# Fitting a helical minibinder to a single-stranded DNA-binding protein

Target, a bacterial single-stranded DNA-binding protein: MNIVSITGKLVRNAILNGSGEKRAMKFTVAAPCRFYPKTKKEIVGFTPCVLFNPNDQLQTVMTSDGQGKLVALNGNVMTSSYNNKEGKKVWATEVRVDPRGFQLLSEGTTESNEAIAENIHSQLPP

Starting binder, 66 residues: GPLSDEELVEAMEKNGEEAMIKAVLKYLDEKKLGDKELNAAWQAVINLMEDEGLSFEEALEKLKKQ

This is the structural model for those sequences.
Amino acid sequence: MNIVSITGKLVRNAILNGSGEKRAMKFTVAAPCRFYPKTKKEIVGFTPCVLFNPNDQLQTVMTSDGQGKLVALNGNVMTSSYNNKEGKKVWATEVRVDPRGFQLLSEGTTESNEAIAENIHSQLPP
Amino acid sequence: GPLSDEELVEAMEKNGEEAMIKAVLKYLDEKKLGDKELNAAWQAVINLMEDEGLSFEEALEKLKKQ
Repeated sequence: MNIVSITGKLVRNAILNGSGEKRAMKFTVAAPCRFYPKTKKEIVGFTPCVLFNPNDQLQTVMTSDGQGKLVALNGNVMTSSYNNKEGKKVWATEVRVDPRGFQLLSEGTTESNEAIAENIHSQLPP
Repeated sequence: GPLSDEELVEAMEKNGEEAMIKAVLKYLDEKKLGDKELNAAWQAVINLMEDEGLSFEEALEKLKKQ
């Protein structure tokens, strides 16, 4: 079994790779990631996601006004590799988003690093 | 690691999660890196703080030298 469910905020607008029937919409979700039961505190984490072949309306919203939107998604973990700037192989883990389980829940905001950080922090649970 | 869970959480609260996120995003922008590097950079900074007992500033500086 390989199942993931996440609710969180888009860090930045999504990026679309590919064209036609071979598109990959990539985005990153900020959500509670590290949990500390003794203190009842959480540390945010950033989960890279991919949604293949999004419908046009979703694609437009996510790529042009997605930053800061609250999303709820289901998917599965994928592991892949890429070469970094130094030519070294790096392993990365992404969530493959099930489009039938993806929900866009709120309006986006600004794109400055200050606004991104403030938006993520102010809208995450305490 | 050098920090307990409680010590790491306390350090994160003392620095401010928002301030740390902003600093990591700025680092990524300076290196012309994007979202695919965000999680790795963020986790690397936290792991350096936890495993080596570094301050946030020290952990970020160590990451910049890699």

The site lies mainly on the target's strands and neighbouring loops. Binder helix 1 rests against target Y36, K41 and I43. Helices 2 and 3 cover target V44 and F46, with target R12 and R34 on either side, and helix 2 also meets the target's C-terminal region.

Nothing here is measured: all structures and outcomes are computed predictions. Every substitution is made in the binder, and each candidate is compared with the current lead, initially the starting design.

## The central strand and its flanks

The first candidate combines E13Q and K22Y, and the predicted verdict is strongly detrimental. Binder E13 forms a salt bridge with target K41, whereas neutral Q13 finds no steady partner. Y22 lies against target Q67 instead of E114, and the binder shifts. Either substitution could be responsible.

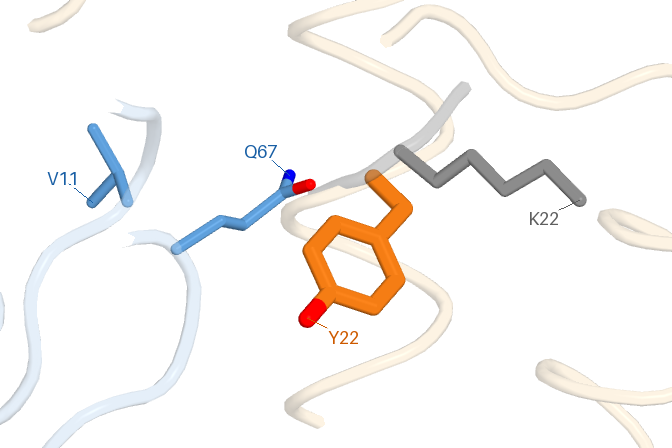
K22Y near target V11 and Q67, with the old binder laid onto the new pose; the old side chain is gray, the new one orange and target residues blue. Dashes in these pictures mark polar contacts in a single prediction; some don't hold up in repeat predictions, and the text doesn't count them.

N39T is expected to lower affinity for the target. Binder N39 rests on target F46 and hydrogen-bonds to its backbone, while T39 only grazes it. The shorter, branched threonine probably cannot place its polar group where the amide sits.

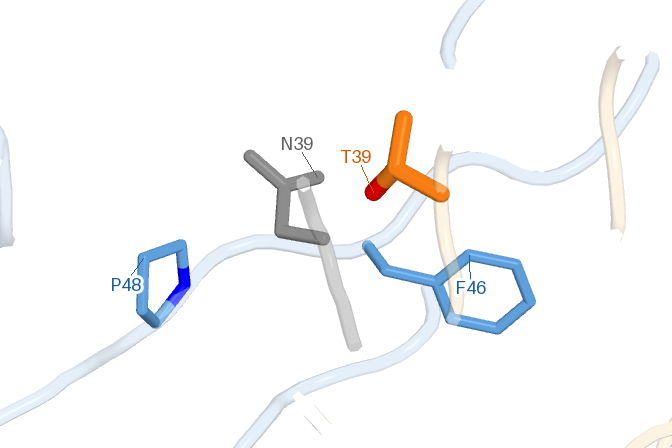
N39T with target F46 and P48.

According to the prediction, the candidate carrying E17H and D29R binds far worse than the current lead. Originally, binder E17 hydrogen-bonds to the backbone of target V44, and binder D29 pairs with target R12 and hydrogen-bonds to N113. An arginine facing R12 could repel it, but no reliable pose emerges, so the new contacts are unknown.

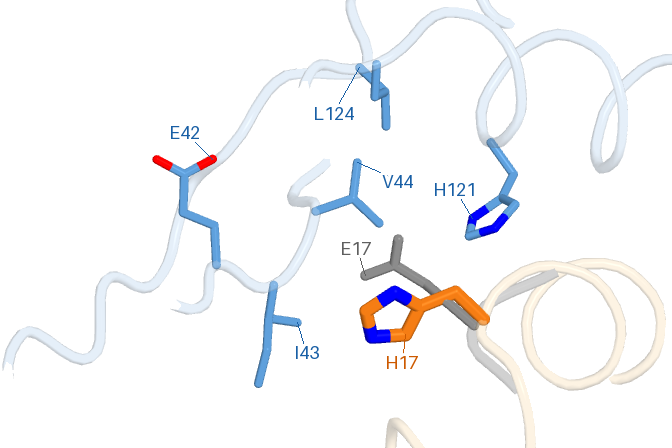
E17H laid onto the earlier pose, with target E42, I43, V44, H121 and L124.

Introducing Q43M decreases the computed affinity. Binder Q43 hydrogen-bonds to target R34, and M43 makes no lasting contact. A largely nonpolar side chain seems a poor partner for the guanidinium group.

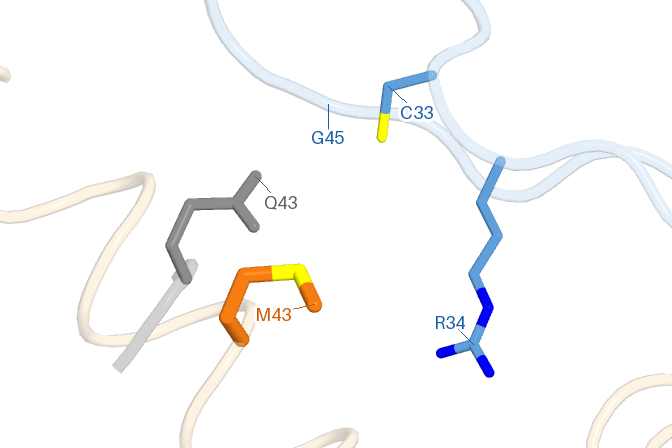
Q43M with target C33, R34 and G45.

With E17Q and E50K applied, predicted binding is roughly maintained. Q17 keeps the hydrogen bond to the target's V44 backbone, adds one to the E42 backbone, and packs against I43 in place of V44. K50 gives up the salt bridge that binder E50 makes with target R34. A gain may be offsetting a loss, or both may matter little.

Here, as in several weaker candidates, binder E18 leaves target A117 and E118 while binder L25 meets target V11 and R12. That rearrangement therefore says little about the outcome.

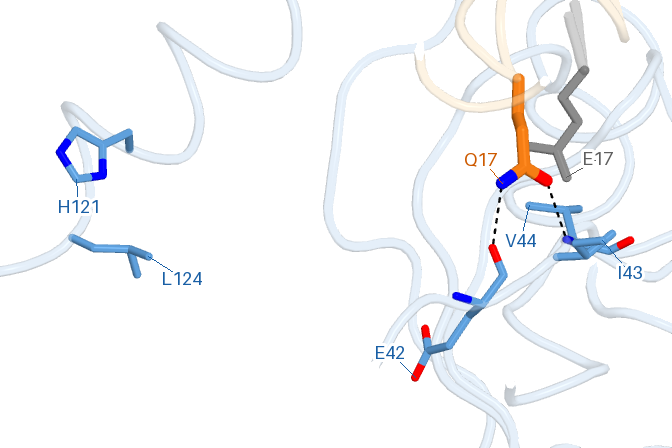
E17Q with target E42, I43, V44, H121 and L124.

For E17K with L33V, the modelled verdict is severely detrimental. K17 bonds to the backbone of target E42 but abandons V44, and V33 loses the faint touch of L33 on target K85. Position 17 gives up more contact, although the two effects are not separated.

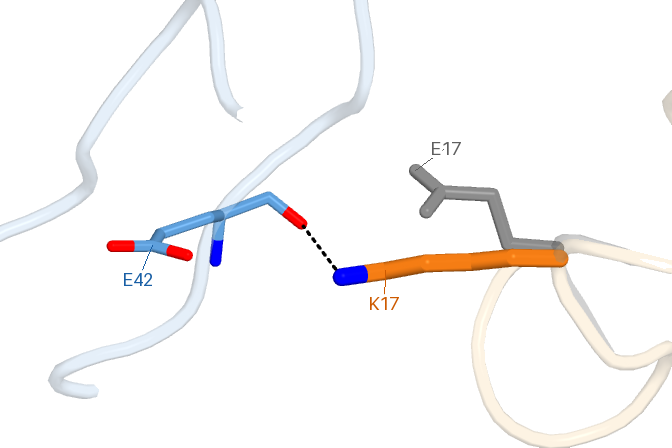
E17K beside target E42, with the old binder laid onto the new pose.

## Around target R34, Y36 and F46

N47E is expected to lower affinity sharply. Binder N47 hydrogen-bonds to target R34, so an acid might seem a natural replacement, yet E47 makes no steady contact. Binder E17 also loses its bond to the target's V44 backbone. The longer side chain may put its carboxylate in the wrong place.

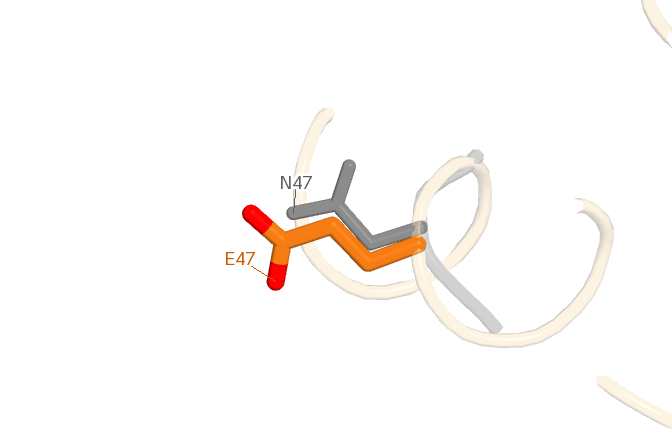
N47E with the old binder laid onto the new pose; no target residue is close enough to be drawn.

The prediction has the D5H and V9L candidate binding worse than the current lead. H5 packs against target Y36 as D5 does, and L9 retains target Y36 and K41 while extending to I43. These contacts do not explain the decline.

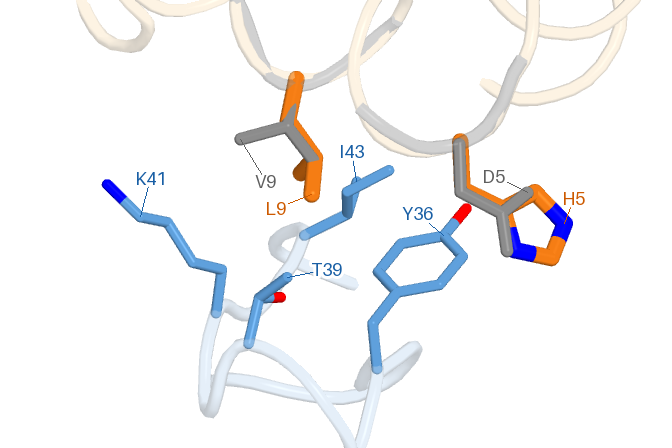
V9L and D5H with target Y36, T39, K41 and I43, the old binder laid onto the new pose.

Introducing Q43N reduces the modelled affinity. The shorter amide still hydrogen-bonds to target R34, although binder E17 loses its bond to the target's V44 backbone. Together with the methionine result, this suggests that position 43 needs glutamine's length as well as its polarity.

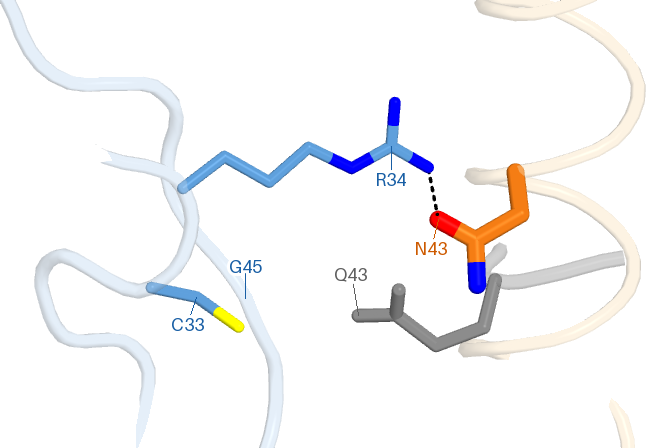
Q43N with target C33, R34 and G45.

With N39M applied, predicted binding is greatly reduced. M39 still packs against target F46 but lacks the hydrogen bond to its backbone. Both threonine and methionine lose this bond, which suggests that packing alone is insufficient here.

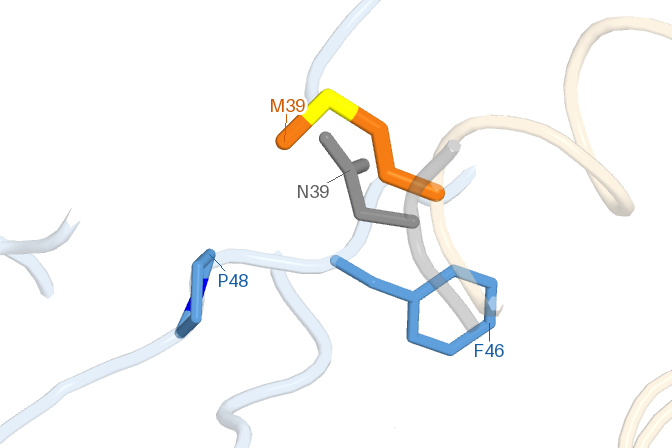
N39M with target F46 and P48.

For L28I with N47D, the computed verdict is beneficial. I28 brushes target R12, where L28 has no steady contact, and D47 turns the hydrogen bond with target R34 into a salt bridge. Unlike glutamate, aspartate adds charge while keeping asparagine's length. This is a plausible source of the gain, though neither substitution is tested alone.

Both are carried forward in the current lead. In this model, binder E17 packs against target V44 without the backbone hydrogen bond.

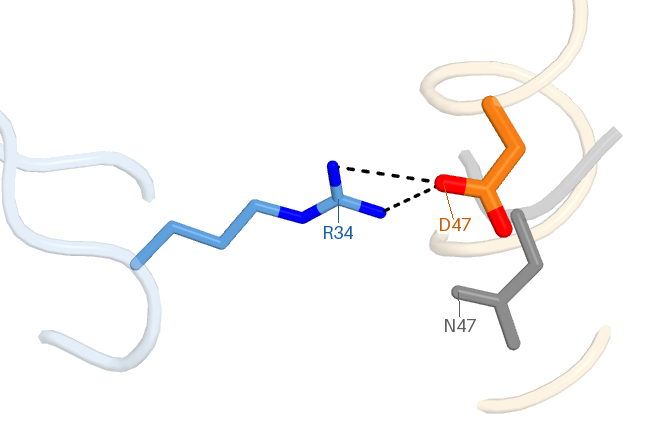
N47D with target R34.

## The target surface from Y36 to V44

E17V with E18D is expected to lower affinity greatly. V17 still packs against target V44, and D18 forms a salt bridge with target K9, where E18 has no steady partner. Elsewhere, however, binder Q43 and I46 lose target R34, and binder K36 loses target A92. The cost may lie in these more distant losses.

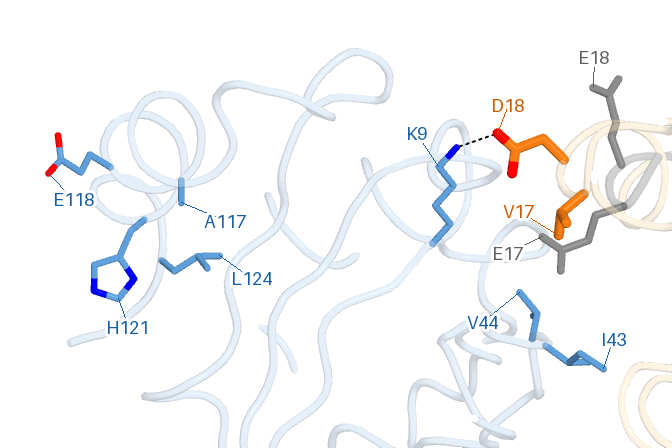
E17V and E18D with target K9, I43, V44, A117, E118, H121 and L124.

According to the prediction, V9F binds better than the current lead. Binder V9 touches target Y36 and K41, while F9 also covers E42 and I43. Binder L8 leaves target I43, but binder W42 and I46 now pack against it, and binder Q43 bonds to the target's V44 backbone.

The broad ring probably fills this surface better than valine. Leucine also reaches I43, without benefit when paired with D5H, so ring shape may matter. V9F joins the current lead.

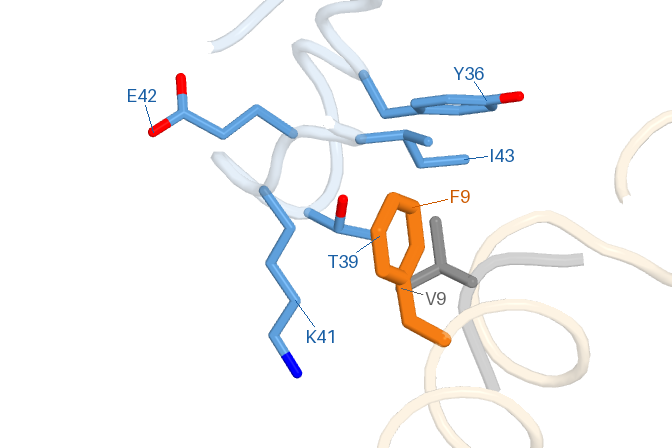
V9F with target Y36, T39, K41, E42 and I43.

Introducing L8M and E17A decreases the predicted affinity drastically. M8 loses the packing of L8 against target Y36, and A17 no longer holds target V44. The binder shifts, and its M12 leaves target I43. Losing support under two helices at once could account for the movement.

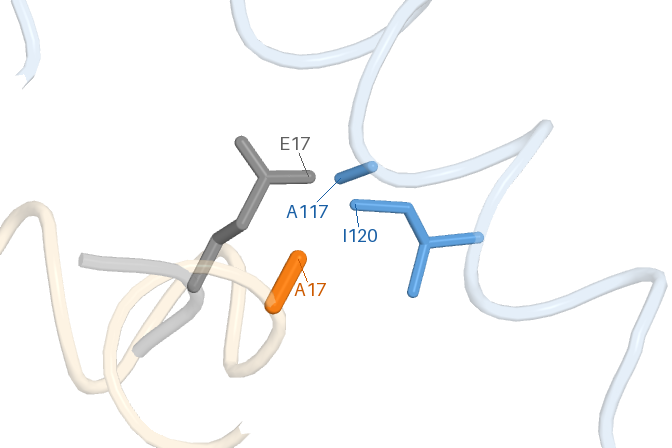
E17A with target A117 and I120, the old binder laid onto the new pose.

With E17D alone, modelled binding is much reduced. The charge is unchanged, but the shorter D17 hardly reaches target V44. The pose shifts, taking binder D5 and F9 off target Y36, and F9 off K41. Length appears to matter at position 17, though the lysine and valine candidates suggest that neither length nor V44 packing is sufficient.

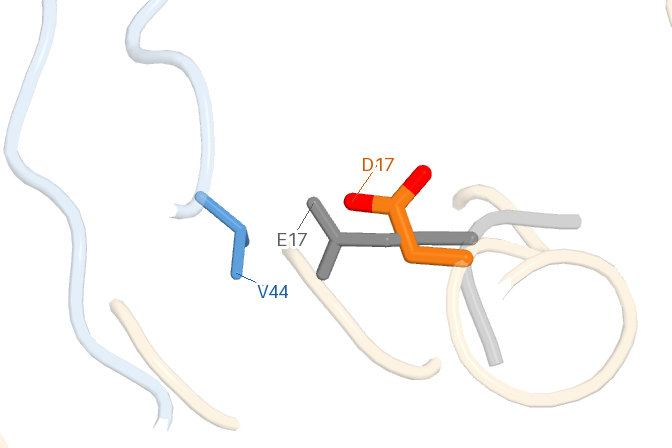
E17D with target V44.

## Around target Y82 and E94

For E18D with K36H, the predicted verdict is beneficial. Neither E18 nor D18 makes steady contact here. Binder K36 packs against target Y82, A92 and E94 but sits near the like charge of target K26. H36 keeps that packing, adds target P48 and hydrogen-bonds to E94.

A compact, mostly neutral ring plausibly fits this patch while easing the repulsion. The contacts point to K36H, but its effect is not isolated, and both substitutions are retained.

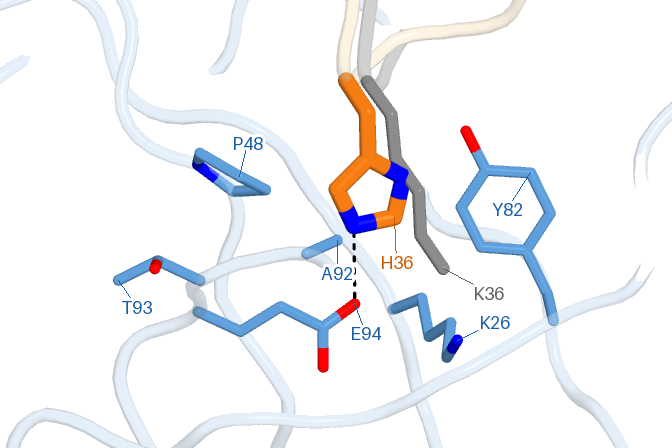
K36H with target K26, P48, Y82, A92, T93 and E94.

## The assembled interface

The best design carries V9F, E18D, L28I, K36H and N47D. It has a confidently modelled interface and is predicted to bind far better than the starting design.

Final binder: GPLSDEELFEAMEKNGEDAMIKAVLKYIDEKKLGDHELNAAWQAVIDLMEDEGLSFEEALEKLKKQ

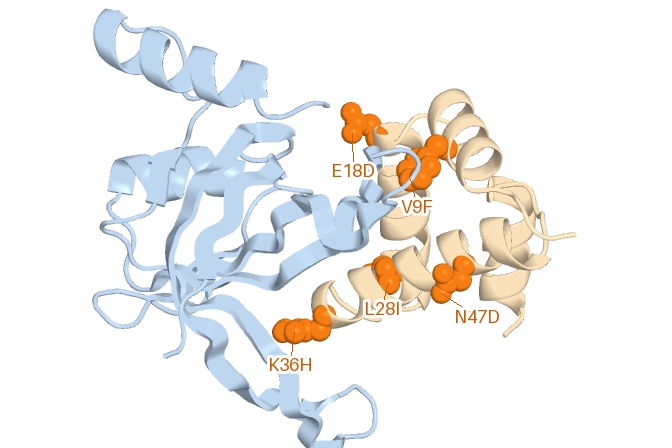
The whole final complex, with the target pale blue, the binder pale orange and side chains that differ from the start as orange spheres.

The predictions favor a nonpolar centre held in place by polar groups of the right length. Binder F9 spreads an aromatic ring from target Y36 to I43, supported by L8, M12 and I46. Binder I21, L38 and W42 cover the patch formed by target V44 and F46. Along the target backbone, binder N39 bonds to F46, while W42 and Q43 bond to V44. Binder position 17 favors glutamate, with glutamine tolerated alongside E50K.

The target's arginines are met by acids: binder D29 and D35 at R12, and D47 and E50 at R34, where Q43 adds a hydrogen bond. Histidine at binder position 36 appears to suit the patch around target Y82 and E94.

The predictions argue against replacing the amides at binder positions 39 and 43, shortening the side chain at 17, or using glutamate at 47. They also caution, less firmly, against removing the acids at 13 and 29. Matching charge is only part of the task, since a side chain must also reach its partner without displacing the helix that carries it.